# Minibinder variants against a molybdopterin oxidoreductase subunit

The target is the 4Fe-4S cluster-binding subunit of a molybdopterin oxidoreductase from Clostridia.

Target sequence: MIKEIICDKCNKKCILGIDKYDDSIEVSGNLCNIGEEYANFKINNNKDIFTTLVRIKGANSNVISVKSTKPLDKKLWVECSKALSRLYVGAPMRQGDIVCKNILNTGVDIVSTKTMVRINK

Starting binder sequence: SLQEILLNVFAEVFQEYPDEYFEPLLVLKPMINMYVSDPNMVKTVKDLKRLIKAKAKYAKREYKDEDPELYKIMIKTLKRLYKKMKKYIEENNQ

In silico complex, binder last:
């Protein structure tokens, strides 16, 4: 099962399981055809710009916000967060600086969304 | 937006708490963001309450017995998110 979603197209609120096998998609947990159609729509619209926080040293904050340069599949967001949680960056950082190149071999880069100056401590 | 509120609340939490909880707290964020990034998934305060309760259940299942301090931090974070997101939804759904 790649993903779970809640169908809200009827009063039943089915929890749908989605499994991908080669080029086919299998939907489970639906009680009607509307649930299957909704699951397929959600899979085909399952990318968005990913945002998270990365630890930074030498700035007046412990974390800096970052974003993906292109939409990332939402099924990867938790795993991307885990990977980036192990990273430290150093001030100074400028908006647009690359924080992580080719995250999880997706071809997508992660860049800073903020400029942070280095502080003396 | 709900996504901005989510990001800002987690940034605040990371300033307040030790670095040792960074990864499990950071993983909670995308579990919420998957829903709030979709305008059809969280439209009303009822939708928000359902989402927050589901993530509180996750935190209880995973951490209440294993790491009670992390569990408390997660619950506190979820309550803060609910308060701010509820206000945002009410202001934009009049």
């Amino acid at each position: 099962m790649i993903k779970e979603i809640i169908c809200d197209k009827c009063n039943k609120k089915c929890i749908l399981g989605i499994d991908k096998y080669d080029d086919s998609i299998e939907v489970s947990g639906n009680l009607c055809n509307i649930g299957e159609e909704y699951a397929n729509f959600k899979i085909n619209n399952n990318k968005d710009i990913f945002t998270t926080l990365v630890r930074i040293k030498g700035a007046n904050s412990n974390v800096i916000s970052v974003k993906s340069t292109k939409p990332l599949d939402k099924k990867l967001w938790v795993e991307c967060s885990k990977a980036l949680s192990r990273l430290y960056v150093g001030a100074p950082m400028r908006q647009g600086d690359i924080v992580c190149k080719n995250i999880l071999n997706t071809g997508v880069d992660i860049v800073s969304t903020k400029t942070m100056v280095r502080i003396n401590k | 937006s709900l996504q901005e509120i989510l990001l800002n609340v987690f940034a605040e939490v990371f300033q307040e708490y030790p670095d040792e909880y960074f990864e499990p707290l950071l993983v909670l964020k995308p579990m919420i963001n998957m829903y709030v990034s979709d305008p059809n998934m969280v439209k009303t305060v009822k939708d928000l309450k359902r989402l927050i309760k589901a993530k509180a259940k996750y935190a209880k299942r995973e951490y209440k017995d294993e790491d009670p301090e992390l569990y408390k931090i997660m619950i506190k974070t979820l309550k803060r998110l609910y308060k701010k997101m509820k206000k945002y939804i009410e202001e934009n759904n009049q």

All structures are modeled, and every binding outcome is a prediction drawn from them rather than a measurement.

## The surfaces around target Leu53 and Trp77

The first variant combines L7E in helix 1 with F22H in helix 2, and it scores far below the starting design, which serves as the reference. In that design, binder Leu7 rests against target Thr52 and Leu53, while binder Phe22 lies among target Val54, Arg55, Val63 and Ser85. The variant cannot be placed reliably on the target, so its contacts are unknown. Polar groups probably suit this largely nonpolar patch poorly, although the two mutations cannot be judged separately.

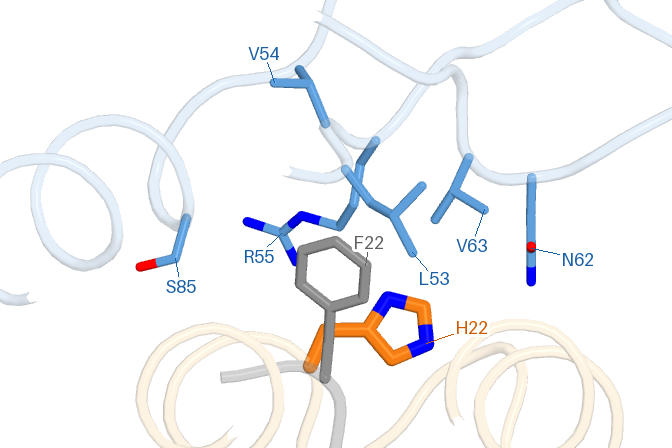
F22H beside target Leu53, Arg55, Val63 and Ser85, with the old side chain in gray, the new one in orange and target residues in blue. These views use one predicted model apiece and draw its polar contacts as dashes; the text goes by what most predictions agree on, which may be fewer bonds.

With F10V alone, in helix 1, computed binding goes down. Binder Phe10 only grazes target Leu53, whereas valine packs against it. Nearby, the backbone of binder Phe14 gains a hydrogen bond to target Asn62, and binder Gln15 stops packing on that residue. These contacts do not explain the decline, though the lost ring may help support the binder's own fold.

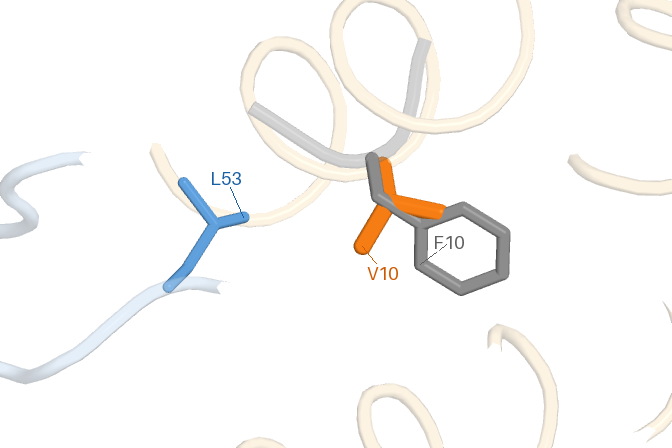
F10V near target Leu53, with the old binder superimposed on the new pose.

The helix 2 pair M31I and N33Y is predicted to be strongly deleterious. Binder position 31 remains at the fringe of target Val78, and Tyr33 lies against target Trp77 as the asparagine does. Binder Ser37 loses its hydrogen bond to target Lys74, while the Phe14 backbone gains one to target Asn62. The bulky tyrosine might disturb this end of the helix, but neither mutation is tested alone.

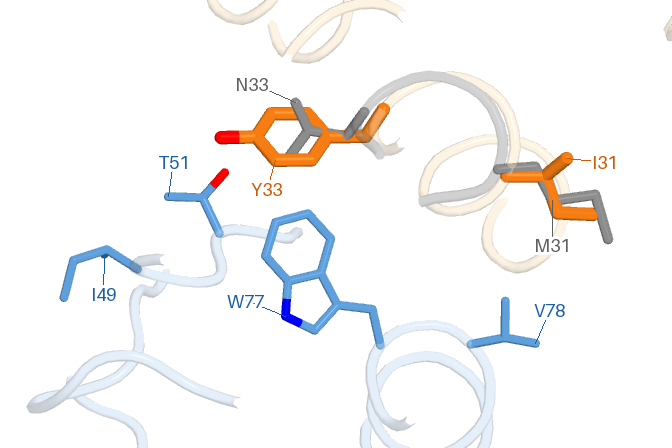
N33Y and M31I with target Ile49, Thr51, Trp77 and Val78.

When F10V is joined by V27W in helix 2, computed binding falls steeply. Binder Val10 again meets target Leu53, and Trp27 takes over the contact of Val27 with target Lys82. Since F10V alone costs less, the tryptophan appears to add a penalty, perhaps because its large ring finds no additional partner.

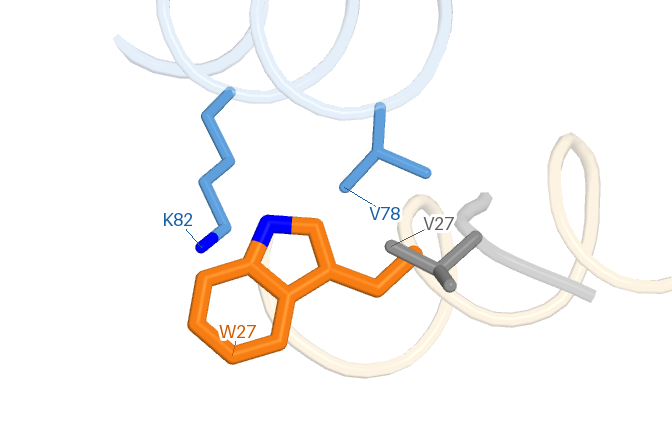
V27W next to target Val78 and Lys82.

## The target's Ser61–Asn62 loop and the adjoining strands

Q15N, in helix 1, is predicted to be beneficial, and this variant becomes the reference. Binder Gln15 packs against target Ser61 and Asn62 but hydrogen-bonds only to the latter. Asparagine bonds to both, and also to the backbone of target Asn62. Being one methylene shorter seems to place the amide in better register with the polar groups of this loop. Farther away, binder Ser37 gains packing against target Trp77.

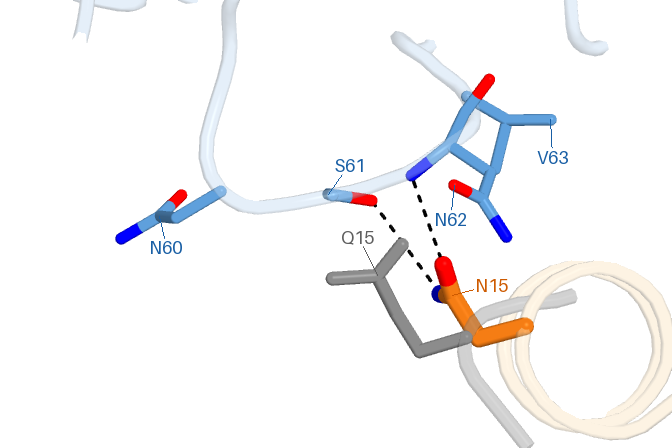
Q15N alongside target Asn60, Ser61, Asn62 and Val63.

Adding A11L in helix 1 and L26P in helix 2 has a negative predicted effect. Binder Leu11 keeps the alanine's contact with target Leu53, while position 26 exchanges packing on target Ser85 for a backbone hydrogen bond to Ser81. The binder shifts, and its Leu7 parts from target Thr52. Proline lacks the amide hydrogen that a helix relies on, making it a plausible cause, although crowding at position 11 could contribute.

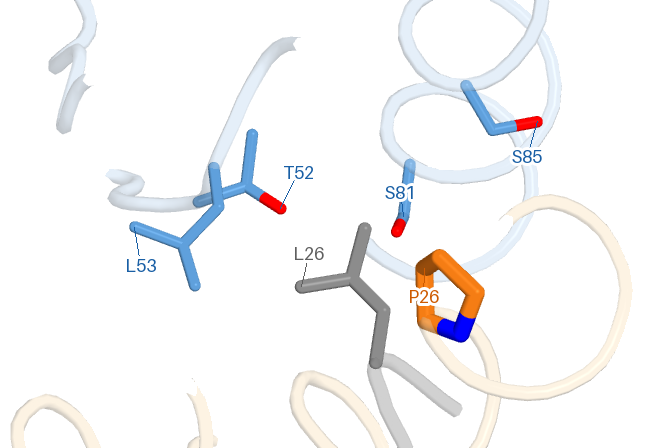
L26P among target Thr52, Leu53, Ser81 and Ser85.

A variant carrying L7F and the helix 2 mutation E23I scores far below the reference. Binder Phe7 touches the same target residues as the leucine, namely Thr52, Leu53 and Ser65. Binder Ile23 still meets target Ser85 but cannot form the glutamate's salt bridge to target Arg86. Either the missing charge pair or an awkward fit of the rigid ring could be responsible, and new packing by binder Phe22 and Leu26 evidently does not compensate.

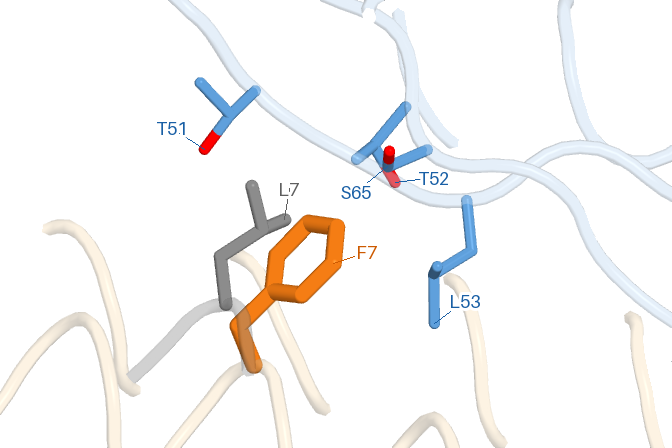
L7F against target Thr51, Thr52, Leu53 and Ser65.

## Binder helix 2 near target Lys74 and Trp77

Computed binding goes up with K29H and M34I, both in helix 2, and the pair is carried into the reference. Binder Lys29 donates a hydrogen bond to the backbone of target Thr51, whereas histidine only brushes Thr51 and Thr52, and binder Asn33 now bonds to Thr51. Binder Ile34 settles against target Trp77, which the methionine hardly reaches. Binder Glu23 also gains a salt bridge to target Arg55, while binder Tyr35 loses contact with target Glu4 and Ile5. The gain may reflect firmer packing or the rearranged polar contacts, and cannot be assigned to one mutation.

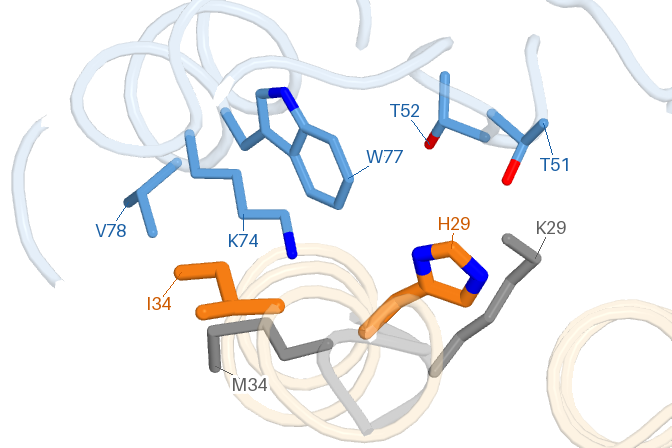
M34I and K29H with target Thr51, Thr52, Lys74, Trp77 and Val78.

L7K together with I34L is predicted to be damaging. Binder Lys7 retains only target Ser65, giving up Thr52 and Leu53, while binder Leu34 reaches target Lys74 as well as Trp77. The pose moves, separating binder Ala11 from target Leu53 and breaking the bond between binder Ser37 and target Lys74. A charge at position 7 is the likelier culprit, since it would be costly to bury against a leucine.

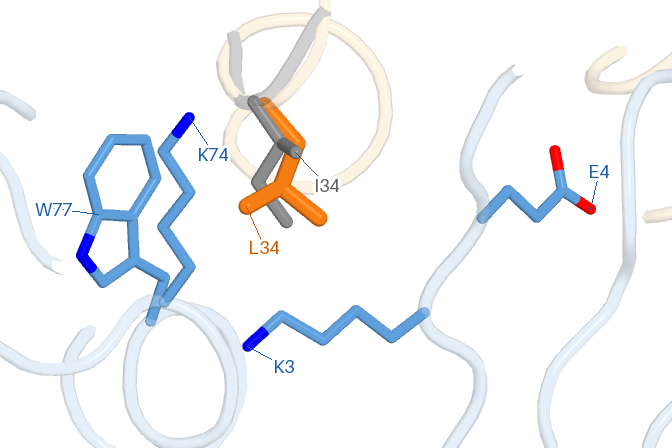
I34L near target Lys74 and Trp77, with the old binder overlaid on the new pose.

For Y35I in helix 2 and D38K in the following loop, the predicted effect is negative. Neither side chain at binder position 35 holds a stable target contact here, and both at position 38 merely skim target Lys74. Hydrogen bonds are lost elsewhere, from binder Asn15 to target Asn62 and from binder Asn33 to target Thr51. Repulsion between the lysines is possible, but the local contacts offer no firm explanation.

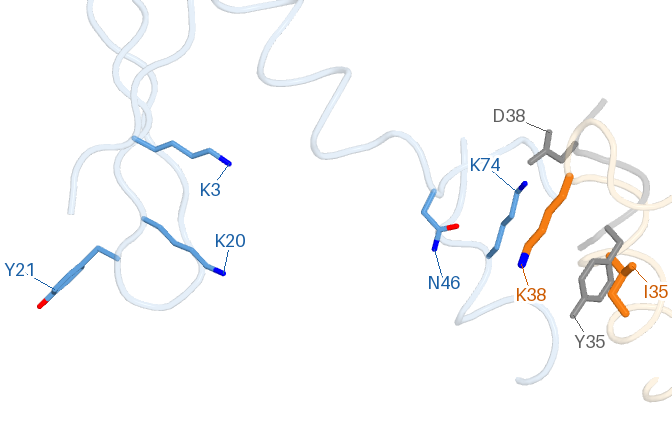
D38K and Y35I with target Lys20, Tyr21, Asn46 and Lys74.

## Binder helix 3 and the interface rim

D47E, in helix 3, is predicted to be neutral, and the reference is retained. Binder Asp47 has no persistent partner on the target, and the longer glutamate just reaches target Ile6. Keeping the same charge at a peripheral site would be expected to matter little. The salt bridge from binder Glu23 to target Arg55 disappears without evident cost.

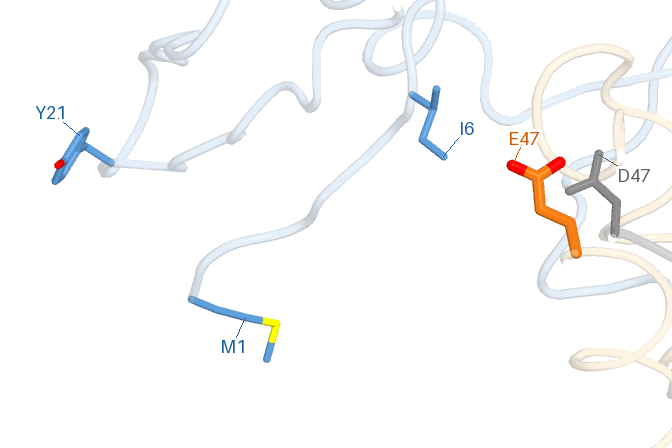
D47E near target Met1, Ile6 and Tyr21.

R50Y, on the same helix, scores about level with the reference and is not kept. Neither arginine nor tyrosine engages the target consistently. The pose shifts and binder Glu23 again loses its bridge to target Arg55, which suggests that this pairing is dispensable.

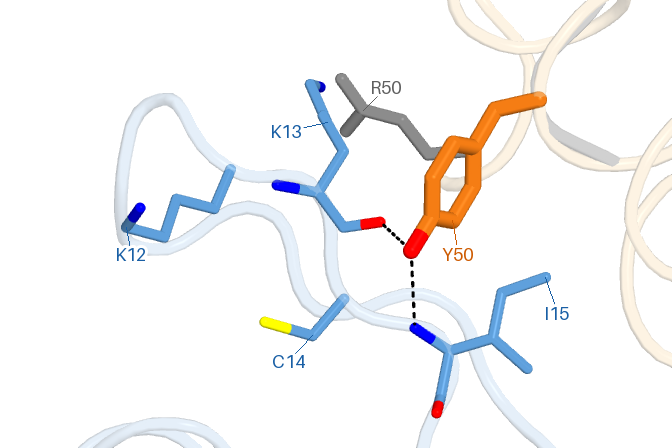
R50Y with target Lys12, Lys13, Cys14 and Ile15, the old binder being superimposed on the new pose.

The combination of I34D and D47R is predicted to be tolerated, leaving the reference unchanged. Binder Asp34 gives up packing against target Trp77 for a salt bridge and a backbone hydrogen bond to target Lys74, while binder Arg47 finds no lasting partner. Some contacts with target Arg55 and Asn62 are also lost. The new charge pair may offset these losses, implying that position 34 need not be hydrophobic.

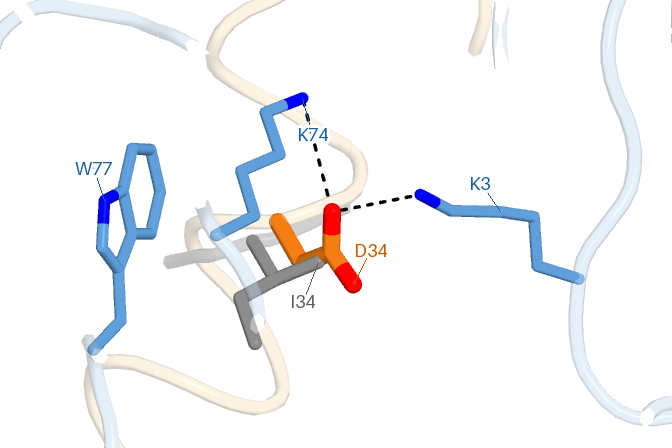
I34D beside target Lys3, Lys74 and Trp77.

## The target's Thr51–Leu53 strand and N-terminal region

L7M with the helix 2 mutation P30A is predicted to be advantageous, and both enter the reference. Binder Met7 preserves the leucine's contacts with target Thr52, Leu53 and Ser65 and extends to Thr51. Binder Ala30 touches only target Val78, where proline also covers Trp77 and Ser81, but binder Leu26 now picks up Ser81. Flexible methionine may follow the strand more closely, and alanine may give a more regular helix. Their separate contributions are unresolved.

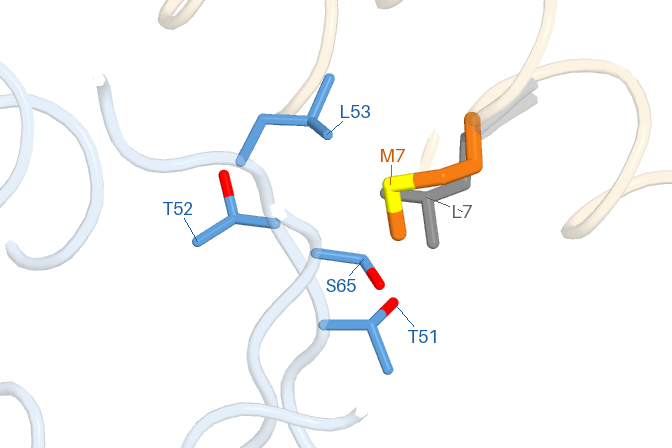
L7M against target Thr51, Thr52, Leu53 and Ser65.

Computed binding is essentially unchanged by V9L in helix 1 and K55M in helix 3, so neither is adopted. Binder position 9 makes no regular target contact in either form, whereas Met55, unlike the lysine, packs against target Ile2. As the pose shifts, binder Tyr35 and Ala54 meet target Ile2 and Met1, respectively, and the backbone of binder Ile34 loses a hydrogen bond to target Lys74. The extra contact with the target's N terminus appears to bring no net benefit.

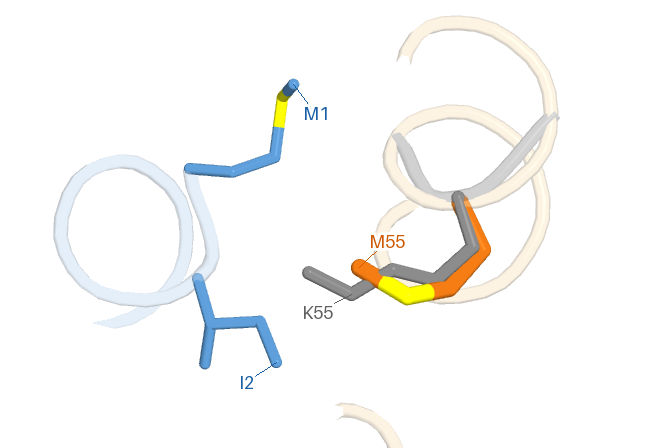
K55M near target Met1 and Ile2, with the old binder overlaid on the new pose.

R50M has a neutral predicted effect and is not carried forward. In the current reference, binder Arg50 leans on target Tyr21, while methionine makes only a glancing contact with target Met1. Together with R50Y, this suggests that little depends on the arginine.

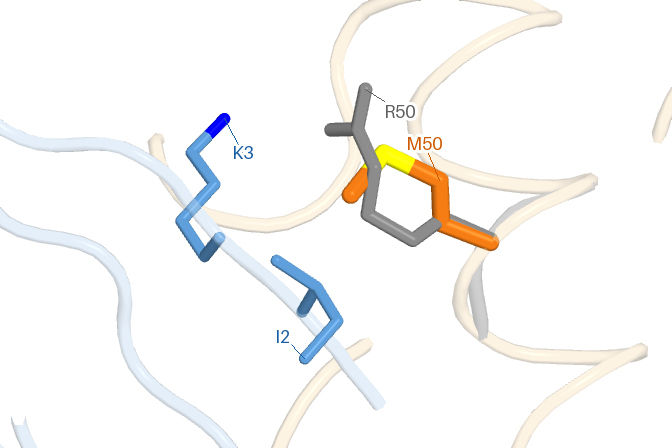
R50M near target Ile2 and Lys3, with the old binder superimposed on the new pose.

## The interface as a whole

The best design carries L7M, Q15N, K29H, P30A and M34I. Its computed binding is far above that of the starting design, and its interface is modeled with confidence.

Final binder sequence: SLQEILMNVFAEVFNEYPDEYFEPLLVLHAMINIYVSDPNMVKTVKDLKRLIKAKAKYAKREYKDEDPELYKIMIKTLKRLYKKMKKYIEENNQ

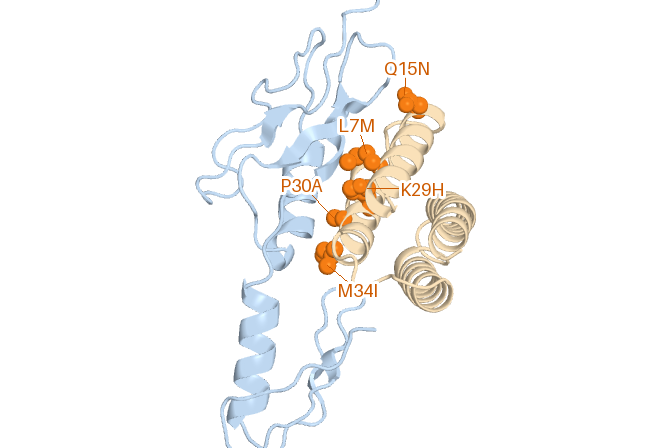
The whole final complex, with the target in pale blue, the binder in pale orange and side chains that differ from the start as orange spheres.

The predictions favor a nonpolar face over the target's Thr51–Arg55 strand and Val63, supplied by binder Met7, Ala11, Phe14 and Phe22. At its edge they favor a short amide at binder position 15 for target Ser61 and Asn62, the only gain traced to a single mutation. Binder Asp19 pairs with target Arg55 and Tyr88, although it is never varied.

Along binder helix 2, the favored design sets moderate or small side chains (Leu26, Val27, Ala30 and Ile34) against the target helix from Trp77 to Ser85. Binder His29 rests on target Thr52, and binder Asn33 and Ser37 hydrogen-bond to target Thr51 and Lys74, respectively. An acid at position 34 also appears acceptable, and the helix 3 positions tested show little preference.

The predictions disfavor shrinking binder Phe10 to valine. On the weaker evidence of paired mutations, they also argue against a charge or an aromatic ring at position 7, histidine at 22, isoleucine in place of Glu23, proline at 26, bulky aromatics at 27 or 33, and lysine at 38.